Side chain choices in an antibody against an ArsR family regulator

The target is a bacterial ArsR family transcriptional regulator: MVNDVWAALADPTRRRVVELLGSGPSRPSELADRIGTSRPALSRHLKVLRGTGIVTVDLDDTDARGLTYRLAPDGLTALRAWLDQVQAHWTDQLAEFKRHAERS

The starting binder is an antibody Fv: VH: EVQLVQSGAEVKKPGASVKVSCKASGYTFTDDAMHWVRQAPGQGLEWIGYIILIFRKITYARKFQGRVTMTADTSTSTVYMELSSLRSEDTAVYYCAREDFFANPYLDYWGQGTLVTVSS VL: DVQVTQSPSSLSASVGDRVTITCRSSQSVKDSDGIDGLSWYLHKPGKAPQLLIYEASNRASGVPDRFSGSGSGTDFTLTISSLQPEDFATYYCQQAVGKTFTFGQGTKVEIK

A model of the two together, with the target as the first chain:
Amino acid sequence: MVNDVWAALADPTRRRVVELLGSGPSRPSELADRIGTSRPALSRHLKVLRGTGIVTVDLDDTDARGLTYRLAPDGLTALRAWLDQVQAHWTDQLAEFKRHAERS
Amino acid sequence: EVQLVQSGAEVKKPGASVKVSCKASGYTFTDDAMHWVRQAPGQGLEWIGYIILIFRKITYARKFQGRVTMTADTSTSTVYMELSSLRSEDTAVYYCAREDFFANPYLDYWGQGTLVTVSS
Amino acid sequence: DVQVTQSPSSLSASVGDRVTITCRSSQSVKDSDGIDGLSWYLHKPGKAPQLLIYEASNRASGVPDRFSGSGSGTDFTLTISSLQPEDFATYYCQQAVGKTFTFGQGTKVEIK
């Protein structure tokens, strides 16, 4: 649901995580280091991002418990659709306002 | 609250199989790993194996390879452990225990235990 | 396979005593991030085991301050600074290196 995505991205640390994963997949230790947060705190943030479908995780068979996180292909689709809809309505209202102003 | 509720005690004869259930509630079932651990009378805790639910990946301790099967039913939030070819030394209390797999590897919540008695 | 050995196997102590239990792993329990995957559990007959310490030194939620863990790599210690009547139990260390978990054989703490 789009409300879940908004709530997940309201936190600045989770936004930073999403931005870093935009550059490619990453291990939790790399993310924690680059953000400057503790690993328990990062784990809680990643759980929220996984639970809302914004990120996905893979298990690395070469490391017994190695995890790699990446953006889900459709993780932000609901948010994008909502923004597009709002933007379309605003564009229509500006065009109507312009038409009225030009008649006067 | 997190709760793990196991099936009741069982009495079995040598050579039979037993299937113990563990029903989870109070958390997102598929985000974690479920472990099985047993304690025979006068013995310590013995790890049997786990299933990582999100990846559907199962690992058994070497001692139990070939005799244990773990399965999960996500629609009922239940994990099962089946031990076959039972022997008297399999008499034990069997516990399920939860690991937050995406955090660190420790067992934070435990079921109440299921006594399995194997006797002739 | 990683082996984990506890010492002592049992001990007798009085209420108020300082109790120390050691745990030695046959190989390092550090993960690729340098974190020690070693935990301590308390187990009383007829009850489920209870997590006390994780990552060698972190107390689990609701665990009293008298419990502390220390050590790194292969050698670890659980300390009970002032033994209480409810601490009468068997204590287990547990390692999680690779895909498997291993418990120590246990240390039974008995009251004198």

All structures and binding effects described here are predictions, and nothing has been measured. H: and L: mark the antibody's heavy and light chains, and target residues have no prefix. Numbering runs sequentially along each chain.

The site combines a largely hydrophobic patch with charged surroundings. In the starting design, H:Phe55 lies against the strand residues Val57, Asp58, Leu59 and Leu67, and H:Phe102 spans from that patch to Arg50 on a helix. The loop residue Arg65 meets H:Tyr50, H:Glu99 and H:Phe101, while CDR-L1 reaches Arg27, Ser29 and Arg39.

Round 1 tries H:Y50Q/H:F55W/H:P105E/L:S32E and ranks about level with the start. Glutamine preserves the hydrogen bond to Arg65, tryptophan covers the same strand residues as phenylalanine, and H:Glu105 leans on Arg65. L:Glu32 trades hydrogen bonds for a salt bridge to Arg27, but sits near the like charges of Asp60 and Asp63, which may offset any gain. Nothing is kept.

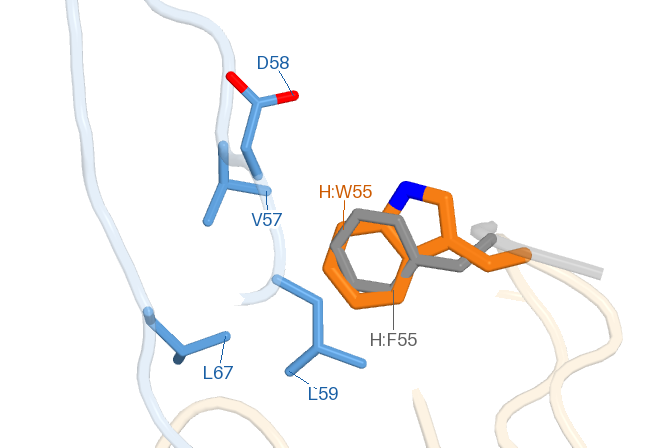
H:F55W beside Val57, Asp58, Leu59 and Leu67, with the old side chain gray, the new one orange and target residues blue. The close-ups each come from a single predicted structure, whose polar contacts are dashed; only those that persist from model to model count as bonds in the text.

Round 2, H:D100N, makes little predicted difference and is set aside. This CDR-H3 aspartate only grazes Lys47, so there seems little to lose when neutral asparagine makes no lasting contact.

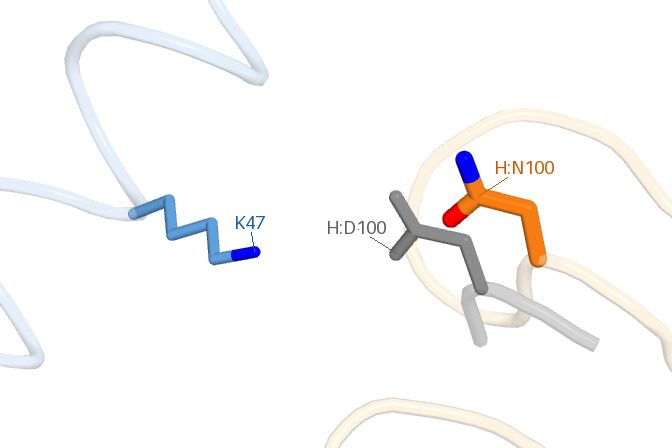
H:D100N near Lys47.

In round 3, H:I52L/H:I54E/H:P105K/L:I35N comes out ahead in the prediction and becomes the best design so far. In CDR-H2, H:Ile54 has no stable partner, whereas glutamate forms a salt bridge with Arg50. The other mutated positions touch the target only lightly, before and after. Elsewhere, Lys47 gains salt bridges to H:Asp32 and H:Asp100, although the positive H:Arg98 also comes close. Better charge pairing along the helix is a plausible explanation, but no single mutation can take the credit.

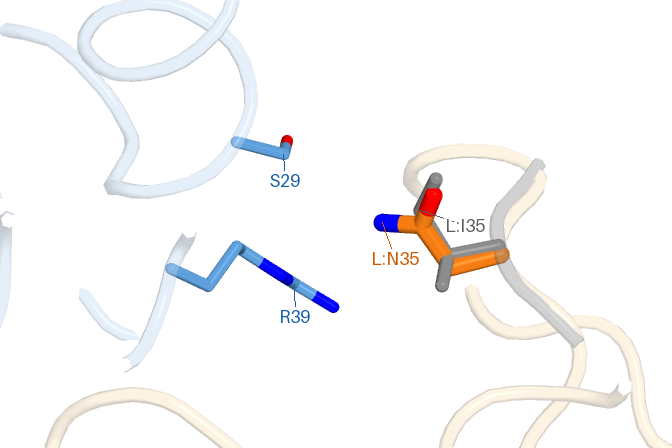
L:I35N near Ser29 and Arg39, with the old binder laid onto the new pose.

Round 4 makes H:E54Y, and the predicted effect is positive. Tyrosine gives up the salt bridge and lies against both Arg50 and Val57. An aromatic ring can cover an arginine's long side chain and a neighboring hydrophobic residue together, which may be worth more than an exposed charge pair. Lys47 also switches from H:Asp32 to H:Thr28 and H:Asp31. The tyrosine is carried forward.

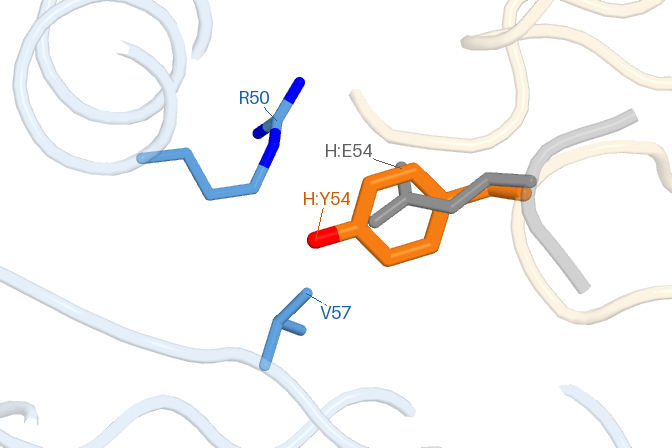
H:E54Y beside Arg50 and Val57.

With L:S32N in round 5, the ranking hardly moves. Serine hydrogen bonds to Arg27 and Asp63, while asparagine simply rests against Asp63, suggesting that those bonds contribute little. Serine stays.

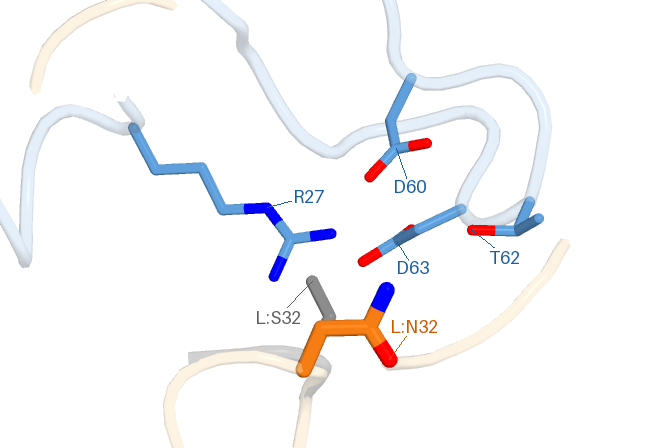
L:S32N among Arg27, Asp60, Thr62 and Asp63.

Round 6 combines H:Y50E/H:F55Y/H:E99D/L:G98K and ranks worse than the best design so far. H:Glu50 loses tyrosine's hydrogen bond to Arg65, though the shorter H:Asp99 retains its salt bridge there. H:Tyr55 bonds to the Val57 backbone but covers less of the strand patch, and L:Lys98 only brushes Ala64. This round alone cannot say which change hurts, and all are dropped.

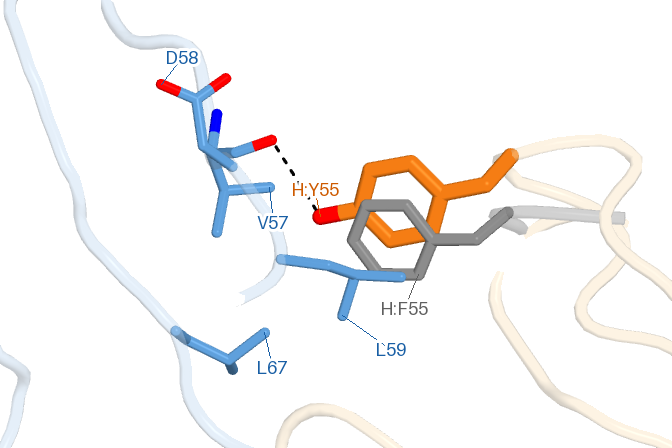
H:F55Y beside Val57, Asp58, Leu59 and Leu67.

Round 7 tests H:Y50E alone, with a neutral predicted effect. This time glutamate forms a salt bridge with Arg65 in place of the hydrogen bond. The arginine appears to accept either polar partner, and H:Tyr50 remains.

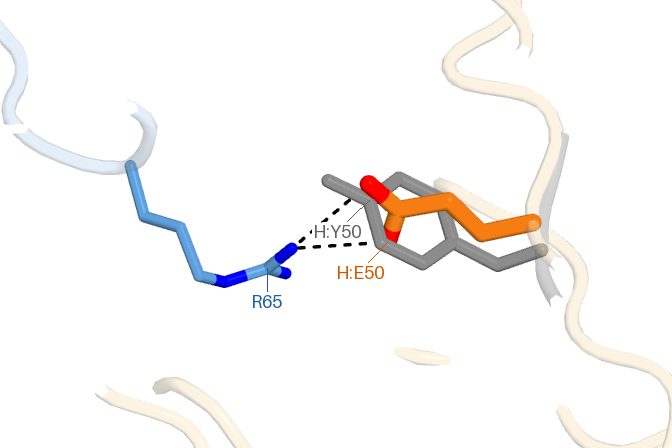
H:Y50E next to Arg65.

On its own in round 8, H:F55Y comes out behind in the prediction. Tyrosine gains a hydrogen bond to the Val57 backbone and still contacts Val57 and Leu59, but no longer lies against Asp58 or Leu67. Bonds to Lys47 and the Arg65 backbone disappear elsewhere. Accommodating the hydroxyl probably pulls the ring out of a good fit, so phenylalanine is retained.

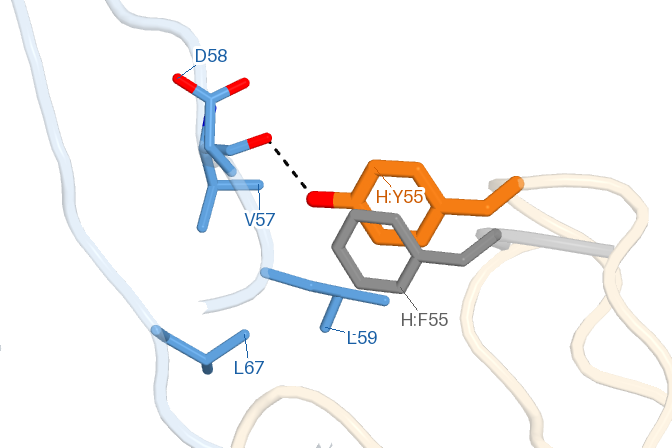
H:F55Y with the strand residues Val57, Asp58, Leu59 and Leu67.

Round 9 brings H:F55L/H:K105L/L:D33Y/L:G98V and ranks far worse. The smaller H:Leu55 scarcely reaches the strand patch, and H:Leu105 loses the hydrogen bond that lysine makes to the Arg65 backbone in the best design so far. L:Tyr33 leaves aspartate's partners, Arg27 and Ser29, for Pro28 and Arg39, while L:Val98 meets Ala64. The whole binder shifts on the target, making blame hard to assign. The set is discarded.

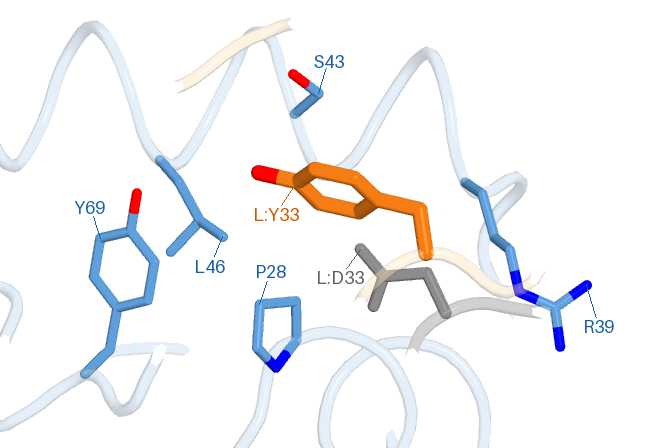
L:D33Y with Pro28, Arg39, Ser43, Leu46 and Tyr69, the old binder overlaid on the new pose.

For round 10, H:F102D/L:D31N/L:S32N/L:F101D gives roughly a tie in the prediction. H:Asp102 exchanges the ring's contacts with Arg50, Val57 and Leu67 for salt bridges to Lys47 and Arg50 and a hydrogen bond to Tyr69. L:Asp101 similarly replaces packing against Arg65 with a salt bridge. L:Asn32 bonds to Thr62, and L:Asn31 stays peripheral. The new charge pairs may just balance the lost aromatic packing. None is adopted.

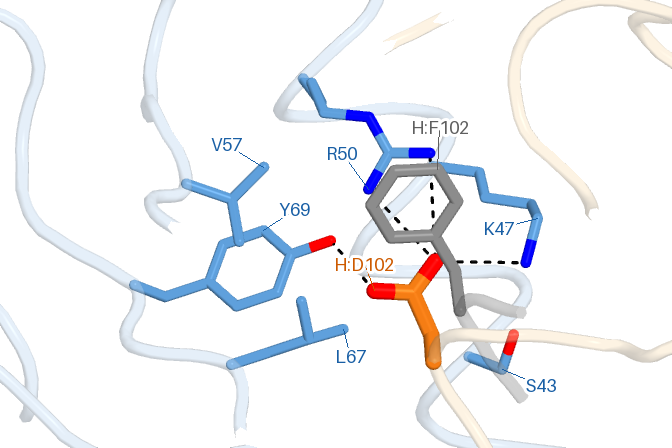
H:F102D among Ser43, Lys47, Arg50, Val57, Leu67 and Tyr69.

The predicted effect of H:K105Y in round 11 is negative. Lysine bonds to the Arg65 backbone despite their like charges, whereas tyrosine only lies against that residue. H:Tyr50 also loses its bond to Arg65, and H:Phe101 its contact with Leu67, so the bulky ring may disturb its neighbors. Lysine stays.

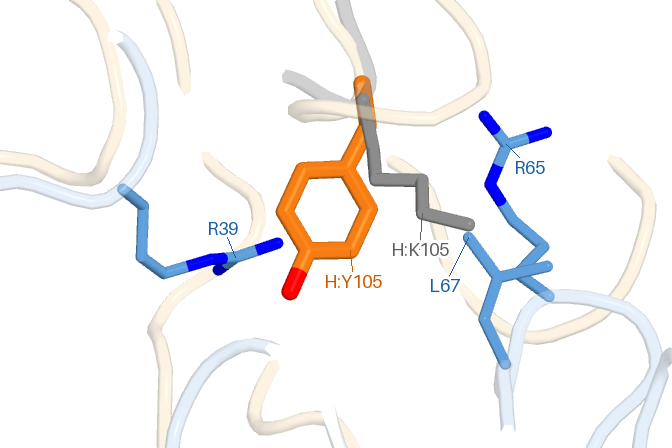
H:K105Y near Arg39, Arg65 and Leu67.

Round 12 introduces H:F102I, which ranks better and joins the best design so far. Where phenylalanine faces Arg50, Val57 and Leu67, isoleucine settles among Pro28, Ser43, Leu46, Lys47 and Tyr69. The compact, branched side chain seems to suit this surface beside the helix, while other binder rings still cover the residues it leaves. H:Asp100 gains a hydrogen bond to Ser43, and Lys47 returns to H:Asp32.

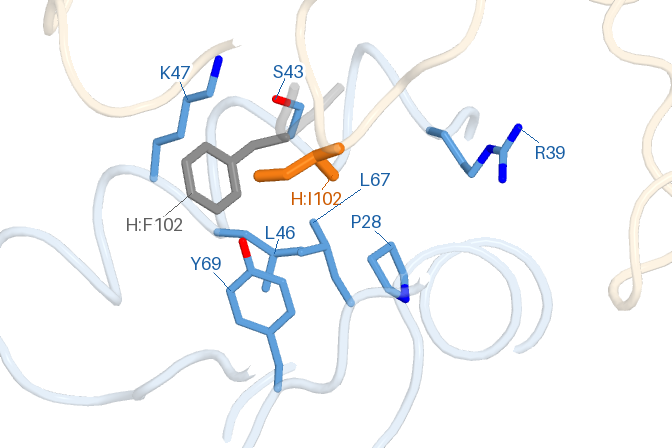
H:F102I among Pro28, Ser43, Leu46, Lys47 and Tyr69.

In round 13, H:L52I/H:I102F/L:K99S/L:F101Y comes out behind in the prediction and is not kept. H:Phe102 returns to its former contacts, vacating isoleucine's place. L:Tyr101 adds a hydrogen bond to Arg65 as H:Tyr50 loses its own, and the other two positions remain marginal. Undoing round 12 probably explains at least part of the drop.

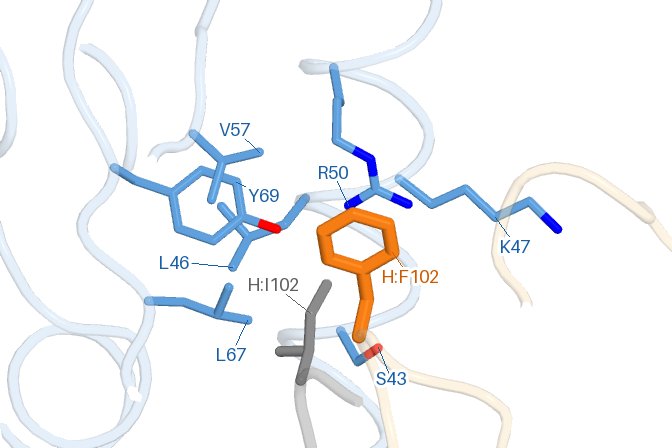
H:I102F with Ser43, Leu46, Lys47, Arg50, Val57, Leu67 and Tyr69.

Round 14, H:L52I/H:I102F/H:K105Y/L:N35I, has a strongly negative predicted effect. Phenylalanine again leaves isoleucine's site, H:Tyr105 presses on Arg65, and L:Ile35 makes firmer contact with Arg39, while H:Ile52 merely skims Leu59. Lys47 loses its salt bridges to H:Asp32 and H:Asp100. Both aromatic residues are disfavored in single comparisons, so their costs may add up here. The best design so far is unchanged.

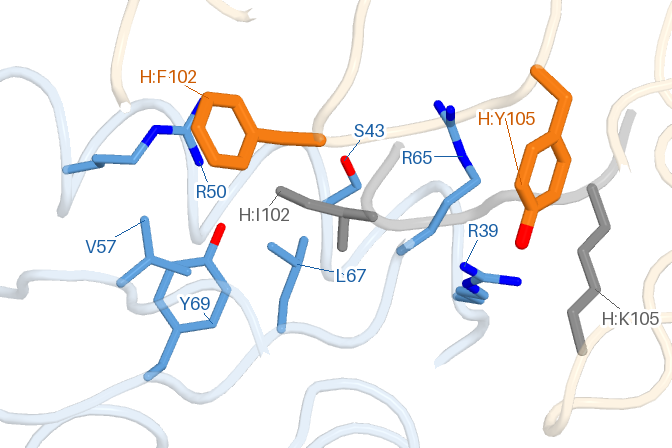
H:I102F/H:K105Y with Arg39, Arg50, Val57, Arg65 and Leu67.

H:E99F/H:I102F/L:K99S/L:F101Y, in round 15, ranks far worse and is dropped. H:Phe99 gives up glutamate's salt bridge to Arg65 and finds no stable contact in return. H:Phe102 goes back toward the strands, both light chain substitutions hardly reach the target, and the binder shifts position. The fall is larger than in the similar round 13, which points to the lost salt bridge, although H:E99F is not tested alone.

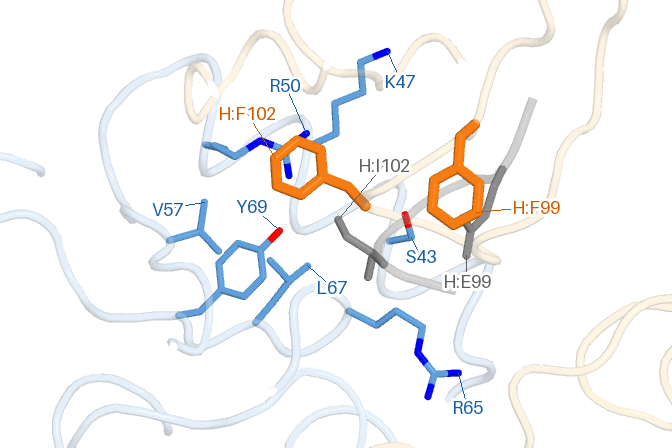
H:E99F/H:I102F with Ser43, Arg50, Val57, Arg65 and Leu67.

Round 16 isolates L:D33Y, and the prediction is essentially unchanged. Aspartate's salt bridge to Arg27 and hydrogen bond to Ser29 give way to hydrogen bonds with Arg27 and Glu30, plus packing along these residues. The trade looks even, suggesting that this mutation alone does not explain round 9. Aspartate stays.

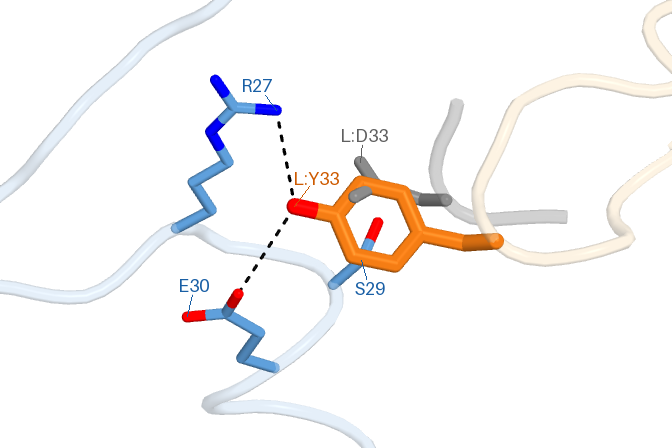
L:D33Y beside Arg27, Ser29 and Glu30.

The best design overall comes from round 12. It differs from the start by H:I52L/H:I54Y/H:F102I/H:P105K/L:I35N, ranks far better than the start, and has a confidently predicted interface.

Its sequence is: VH: EVQLVQSGAEVKKPGASVKVSCKASGYTFTDDAMHWVRQAPGQGLEWIGYILLYFRKITYARKFQGRVTMTADTSTSTVYMELSSLRSEDTAVYYCAREDFIANKYLDYWGQGTLVTVSS VL: DVQVTQSPSSLSASVGDRVTITCRSSQSVKDSDGNDGLSWYLHKPGKAPQLLIYEASNRASGVPDRFSGSGSGTDFTLTISSLQPEDFATYYCQQAVGKTFTFGQGTKVEIK

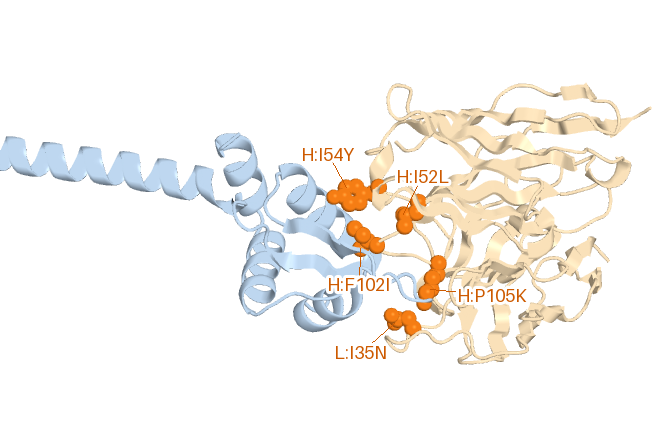
The whole final complex, with the target pale blue, the binder pale orange and side chains that differ from the start as orange spheres.

Against this target, the predictions favor well-fitted packing surrounded by acidic partners for its basic residues. The clearest preferences are tyrosine over glutamate at H:54, against Arg50 and Val57; phenylalanine over tyrosine at H:55, across the strands; and isoleucine over phenylalanine at H:102, near Leu46 and Tyr69. Tryptophan at H:55 and aspartate at H:102 appear tolerated, though only tested alongside other mutations.

Around that core, the modelled interface pairs H:Glu99 with Arg65, H:Asp32 and H:Asp100 with Lys47, H:Asp31 with Arg50, and L:Glu55 with Arg39. Positions H:50, L:32 and L:33 accept other polar side chains with little predicted change. The predictions argue against replacing H:Lys105 with tyrosine and, less directly, against shrinking H:Phe55 to leucine or swapping the acid at H:99 for a ring. They also caution against buying a new hydrogen bond on the strand patch at the cost of the packing already there.